Client: What surface does this 69-residue minibinder cover? Its target is a transglycosylase SLT domain-containing protein from Pseudomonadota.

Target: MNFISLCRRTVLRRLLICLLILAITPASDAYADCFAQAGKKYAIDPLLLQAIAQVESSMNPRALNRNRNGSEDLGLMQINSSHLVRLGKDGITRQQLLDDACLSVMVGAGILSEFIGQFGYTWRAVGAYNAGGGAGRDVLRERYAGKVIREYRRLSARPALIAPEKM

Starting binder: MTKEEAIEWVRKAARENEELRKHPGNLGFAIDQIREAESEEEMIAFVRRYLSTFLDEETSQELLREFLS

Predicted complex (target, then binder):
């Protein structure tokens, strides 16, 4: 019985399994429908929304951050608590933004859509998602947009999963 | 395929498809991304993103195959 031959077979199987795992990421699949639905509603590329979620929360739907001024950033898209009065008129609560990843995405896409109305469909609008739409903030908008650009290019470079009969 | 060929192709696709025609801002964004692409693979990926944003999966895959042919 050749010990070296057995070790090579085991290593080869582990390499094949690792390659298959790297080709498919469960975290991306978990929220893909959330991004697709919001993107369709607001005419925004779902991968742009996903890039924002990666920058904002590292894809953690329960992310919670307290700001120096006492406001909070909530959920997958880090929705600022200053929106809660307005969102409350539509029945959207603080806890729902933490418990419902698709709701966080939908609300975040709506906020980005307002900035797209202000700046056009541009990286400047993306920058405003973090730095706001006010005067004199273009350096801050560009800095944030740079983080999102990097993630967007990374996500866009991944091949789409295509069924073999459609090839 | 060159960047200029890809840009002209997406402009033609936008002229020929009603759903794409509704979103001139997204066309402009896609053209800007194609111009900044650092490889042919990235350029193709940006074309894919433009088509996939507005078109169902079947239609976007058919158009992407046409682009690549």
């Amino acid at each position: 019985m050749n010990f070296i031959s057995l070790c090579r077979r085991t290593v080869l199987r582990r390499l094949l399994i690792c390659l298959l795992i790297l080709a498919i990421t469960p975290a991306s699949d978990a929220y893909a429908d959330c991004f697709a639905q919001a993107g369709k509603k607001y005419a925004i590329d779902p991968l742009l929304l996903q890039a924002i979620a990666q920058v904002e929360s590292s894809m953690n739907p329960r992310a919670l951050n307290r700001n120096r001024n006492g406001s909070e950033d909530l959920g997958l898209m880090q929705i600022n608590s200053s929106h809660l009065v307005r969102l409350g008129k539509d029945g959207i609560t603080r806890q729902q933004l933490l418990d419902d990843a698709c709701l966080s995405v939908m609300v975040g896409a709506g906020i980005l859509s307002e900035f797209i109305g202000q700046f056009g469909y541009t990286w400047r609008a993306v920058g405003a998602y973090n730095a706001g739409g006010g005067a004199g903030r273009d350096v801050l908008r560009e800095r944030y947009a740079g983080k999102v650009i990097r993630e967007y290019r990374r996500l866009s470079a991944r091949p789409a999963l295509i069924a073999p009969e459609k090839m | 395929m060159t960047k200029e060929e890809a840009i002209e192709w997406v402009r033609k696709a936008a002229r020929e498809n009603e759903e794409l025609r509704k979103h001139p801002g997204n066309l402009g964004f896609a053209i800007d991304q194609i111009r900044e692409a650092e490889s042919e693979e990235e350029m193709i990926a940006f074309v894919r993103r433009y088509l996939s944003t507005f078109l169902d999966e079947e239609t976007s895959q058919e158009l992407l195959r046409e682009f690549l042919s």

Consultant: It covers helices and loops bearing the target's aromatic Y121, W123 and Y152, charged D45 and R153, and A43, L47 and S156. Binder helices 3 and 4 supply most contacts. The structures and binding effects here all come from a model, with no assay behind them. Each candidate is compared with the baseline, the best design so far.

Client: What does F29H/A45Y do, in helices 3 and 4?

Consultant: It is predicted to weaken binding greatly. Binder F29 lies against target Y121, W123 and Y152, and binder A45 against target S156, but the candidate cannot be placed reliably. A polar histidine may suit that aromatic patch poorly, or tyrosine may crowd the space alanine fits.

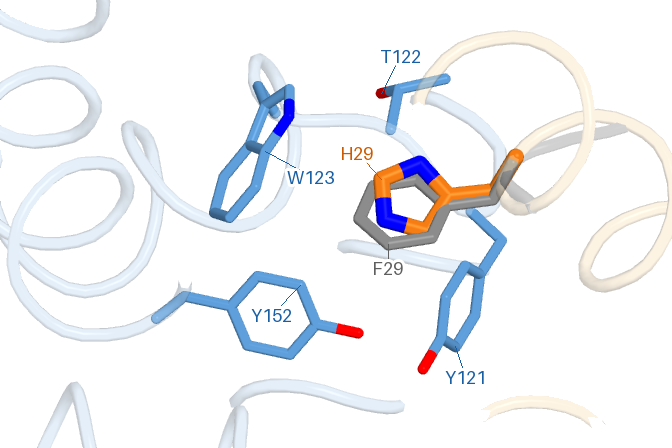
F29H overlaid on the earlier pose, with the old side chain gray, the new one orange, and target Y121, T122, W123 and Y152 blue. These views use one predicted model apiece and draw its polar contacts as dashes; a bond that most other predictions lack is treated as absent in the text.

Client: And E42D, in helix 4?

Consultant: Predicted affinity falls sharply. Binder E42 forms a salt bridge with target R153. Aspartate keeps the charge but is one carbon shorter, so reach may matter, though there is no dependable pose to confirm it.

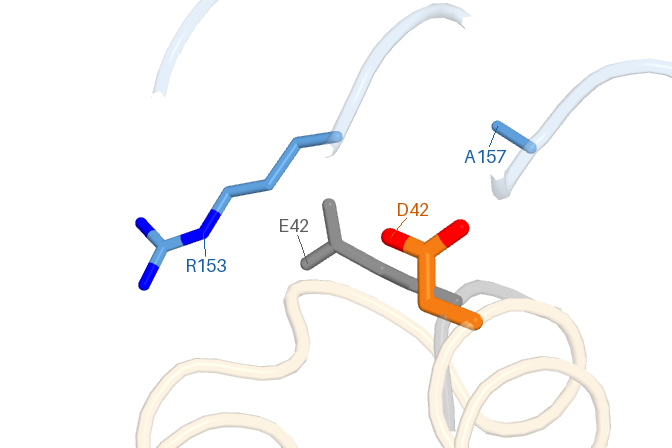
E42D beside target R153 and A157.

Client: How about F29I?

Consultant: It is far less likely to bind, by the model, and its placement is uncertain. Isoleucine remains hydrophobic, but its branched shape probably cannot replace a flat ring against the target's aromatics.

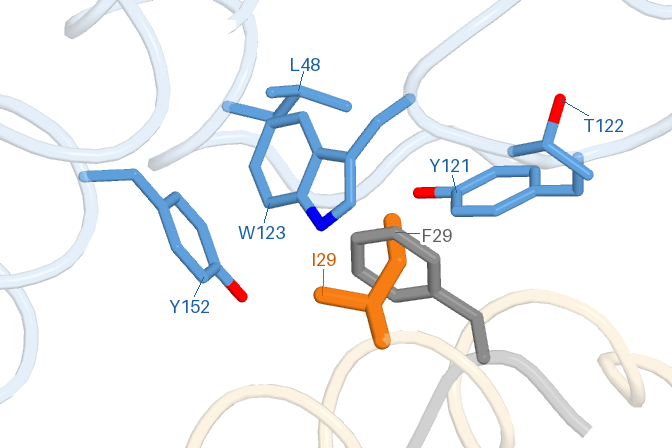
F29I with target L48, Y121, T122, W123 and Y152.

Client: What about E42D/F54S, both in helix 4?

Consultant: The pair is predicted to diminish binding greatly. In a shifted pose, binder D42 still pairs with target R153, but serine loses the phenylalanine's contact with target A43. Binder N26 also lets go of target A43 and Y121. Since E42D is damaging alone, the serine's share is unclear.

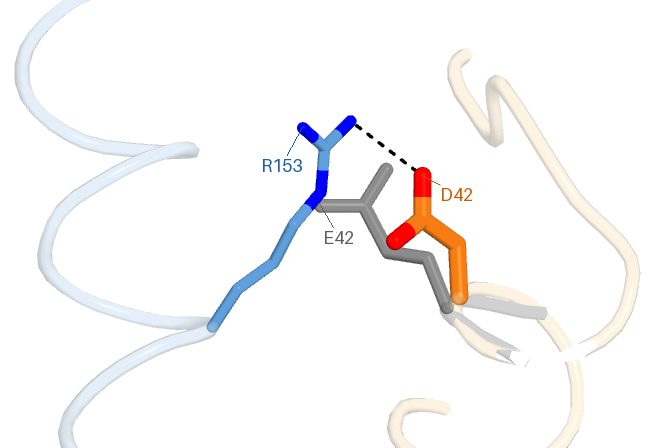
E42D and target R153, with the old binder overlaid on the new pose.

Client: And E58L, in helix 5?

Consultant: Predicted binding is about unchanged. Neither side chain keeps a steady hold on the target, which may be why losing the charge matters little. The starting design remains the baseline.

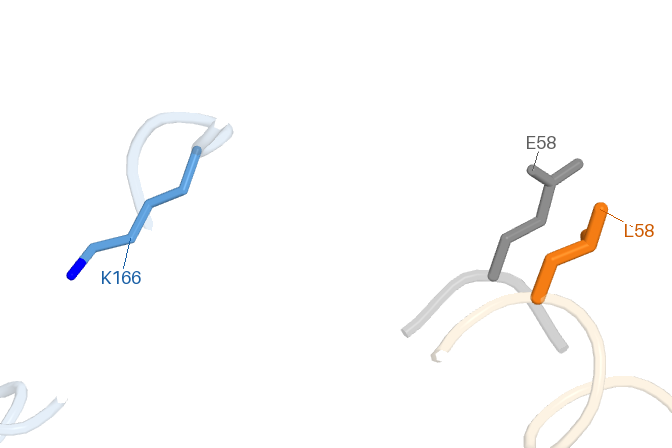
E58L shown with target K166.

Client: What happens with F46L/R65K, in helices 4 and 5?

Consultant: Predicted affinity falls steeply, leaving no trustworthy pose. Binder F46 rests on target Y152 and S156, while binder R65 has no lasting contact. Losing the ring is the likelier cause, but it is not isolated.

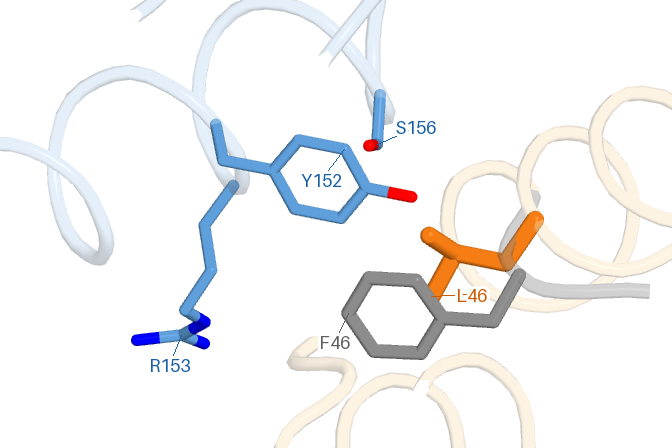
F46L with target Y152, R153 and S156.

Client: And E36I/R48K, in helices 3 and 4?

Consultant: By the model, this candidate is much less likely to bind. Binder E36 has a backbone hydrogen bond with target R153, and binder R48 only grazes target S156 and A160. Removing an acid near the target's arginine could be costly, but without a reliable pose neither mutation can be singled out.

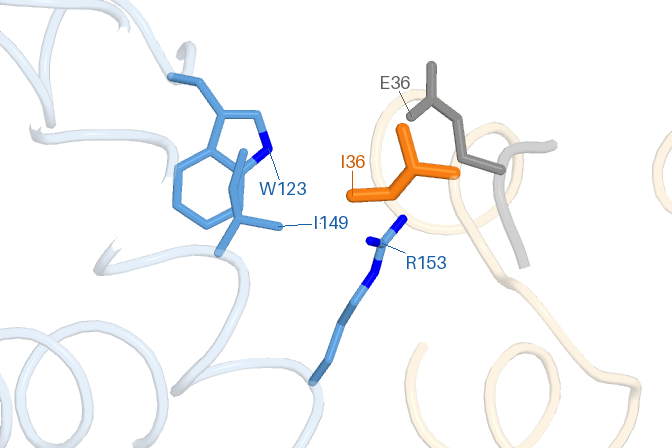
E36I with target W123, I149 and R153.

Client: How does G25L/R65Y fare, in helices 3 and 5?

Consultant: It is predicted to weaken binding severely, and no convincing arrangement emerges. Binder G25 just brushes target Y121, so leucine may lack room there. The tyrosine replaces an arginine with no steady partner, yet could also contribute.

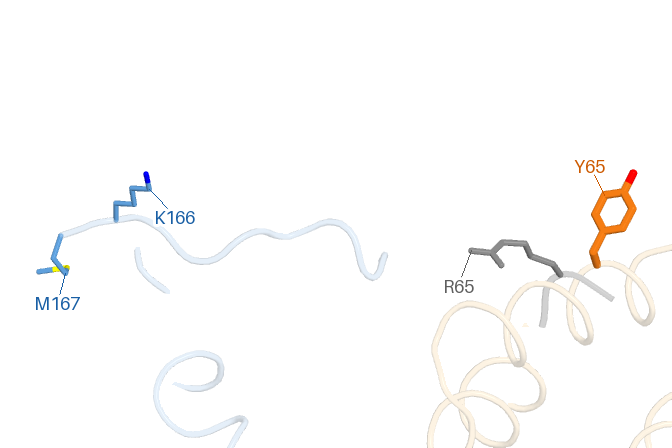
R65Y with target K166 and M167.

Client: What about R49H, in helix 4?

Consultant: Predicted affinity falls a long way. Binder R49 forms a salt bridge with target D45 and lies along target L47 and S156. Histidine keeps the latter contacts but offers the acid only a hydrogen bond. The pose shifts, gaining contacts with target A157 while binder N26 loses its partners. Arginine's charge and length probably help hold the binder in position.

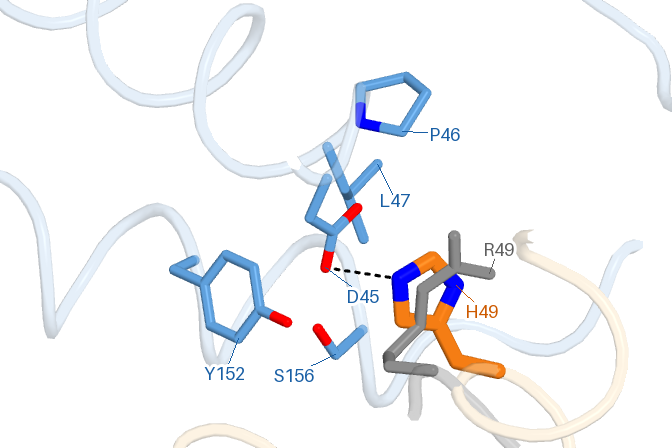
R49H with target D45, P46, L47, Y152 and S156.

Client: And R65W?

Consultant: It is predicted to strengthen binding, and becomes the baseline. Tryptophan reaches target K166, plausibly laying its broad ring against the lysine's hydrocarbon stem. Binder F46 also gains contact with target R153, and binder R48 hydrogen-bonds to the backbone of target S156.

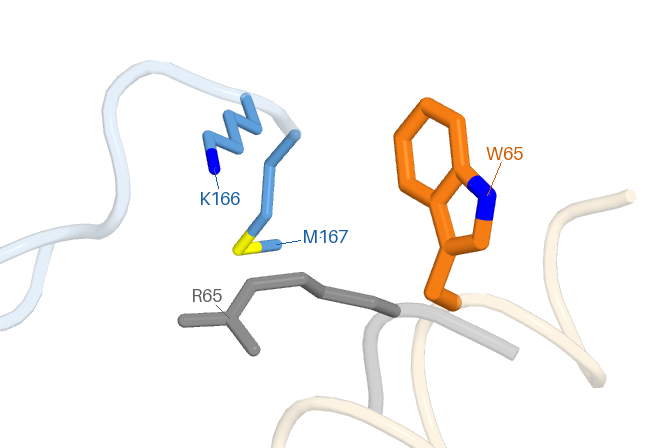
R65W with target K166 and M167.

Client: What does E38D/Q61R do, in a loop and helix 5?

Consultant: Predicted affinity holds about level, so the baseline stays. Binder D38 keeps the salt bridge to target R153 without glutamate's packing, and arginine loses the glutamine's contact with target P164. As the pose shifts, binder R48 loses its hydrogen bond and binder R49 gains packing against target D45. The retained charge may be enough at this loop position.

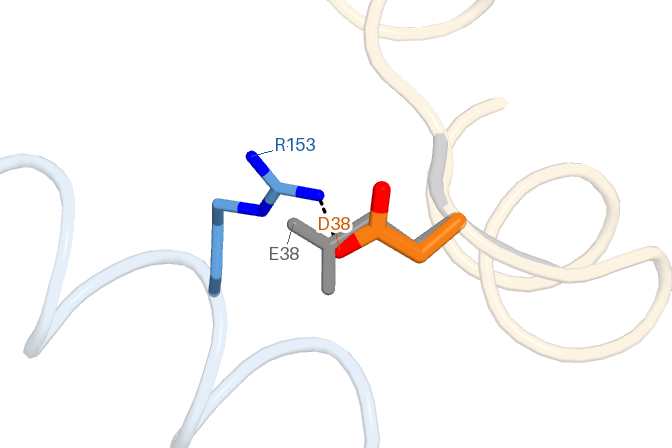
E38D and target R153, with the old binder overlaid on the new pose.

Client: And W9F/N26H, in helices 1 and 3?

Consultant: This candidate is more likely to bind, by the model, and both mutations carry forward. Binder H26 keeps asparagine's hydrogen bond to the backbone of target A43 and its contact with target Y121, while adding packing against that alanine. The ring may explain the gain, although binder position 9, off the interface before and after, could act through the fold.

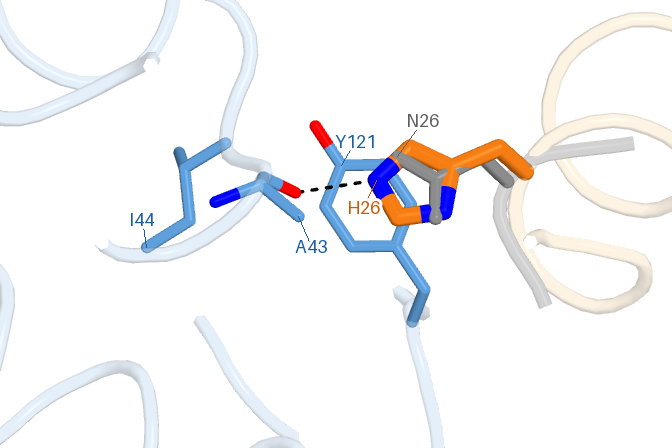
N26H with target A43, I44 and Y121.

Client: How about F29L?

Consultant: It is predicted to diminish binding drastically. In this baseline, binder F29 sits against target Y121, T122 and W123; with leucine, no credible pose remains. Together with histidine and isoleucine, this suggests the site needs a side chain both aromatic and nonpolar.

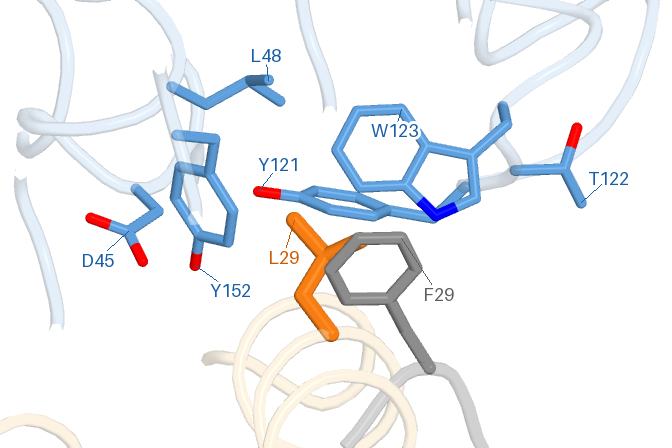
F29L with target D45, L48, Y121, T122, W123 and Y152.

Client: And H26N/T53V, in helices 3 and 4?

Consultant: Predicted affinity falls, so neither is kept. Asparagine retains the hydrogen bond but gives up packing against target A43. Binder T53 only skims target I44 and D45, whereas valine presses on that aspartate. Either the lost ring or a nonpolar group beside a charge could be responsible.

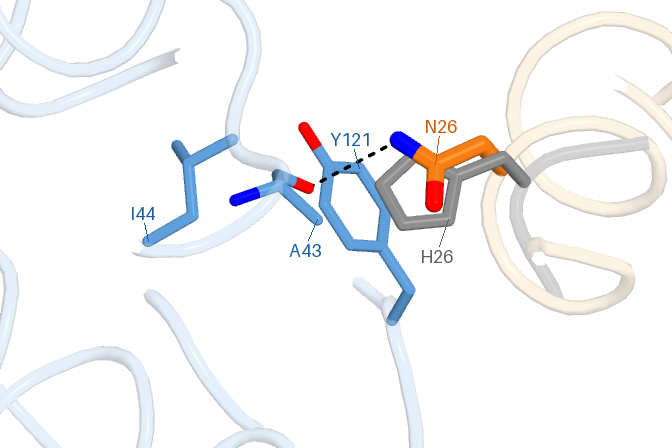
H26N with target A43, I44 and Y121.

Client: What about Q33M/F54L, also in helices 3 and 4?

Consultant: The pair is predicted to boost binding and joins the baseline. Binder M33 keeps glutamine's contact with target W123 and adds target Y152; flexible, sulfur-bearing methionine often suits aromatic rings. Binder L54 has only a glancing contact with target A43, looser than phenylalanine's, while binder T53 settles against target I44. Methionine is a plausible source of the gain, but other contacts rearrange too and neither mutation is isolated.

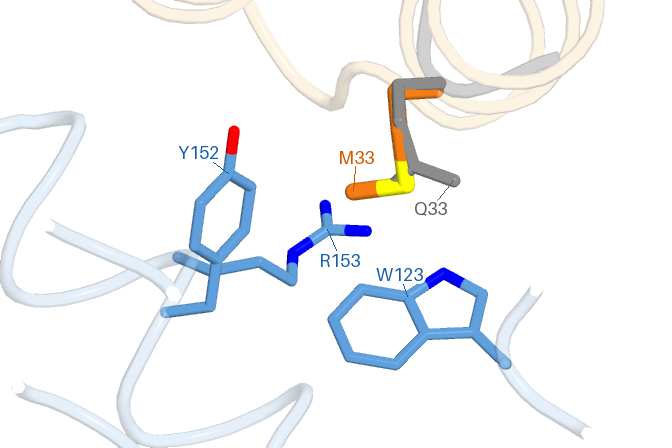
Q33M with target W123, Y152 and R153.

Client: And R48W, in helix 4?

Consultant: Predicted binding stays much the same, and the mutation is not kept. Binder R48 has no steady partner in this baseline. Tryptophan meets target I24 in a shifted pose, where binder W65 and L68 touch target I17. The contacts do not explain why this brings no gain.

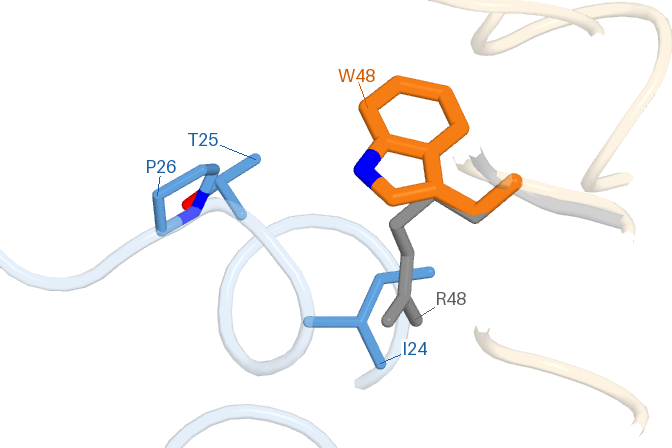
R48W with target I24, T25 and P26, the old binder overlaid on the new pose.

Client: Which design comes out best overall?

Consultant: The one carrying W9F/N26H/Q33M/F54L/R65W. By the model, it is far more likely to bind than the start, and its interface is predicted with confidence.

Its sequence: MTKEEAIEFVRKAARENEELRKHPGHLGFAIDMIREAESEEEMIAFVRRYLSTLLDEETSQELLWEFLS

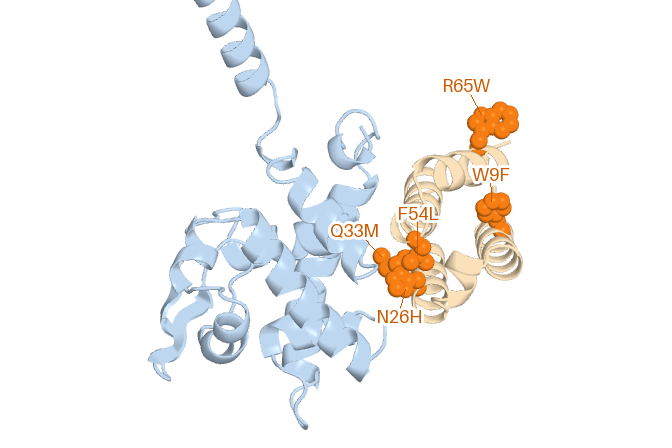
The final complex, with the target pale blue, the binder pale orange and side chains that differ from the start as orange spheres.

Client: So what does this target want from a binder?

Consultant: The predictions favor nonpolar packing on the target's aromatic patch, supported by salt bridges. On the binder, the clearest preferences are F29 against target Y121 and W123, long acidic E42 facing target R153, and long basic R49 facing target D45. Tryptophan is also favored at binder position 65, although its contact with target K166 is not among those of the final interface.

With less certainty, because the evidence comes from paired mutations, they favor a hydrogen-bonding ring, binder H26, at target A43, and hydrophobic binder M33 and F46 against target Y152. They suggest caution over adding bulk at binder G25 or removing the acid at binder E36. Above all, they argue against replacing the ring of binder F29 with an aliphatic chain, shortening binder E42, or trading binder R49 for histidine.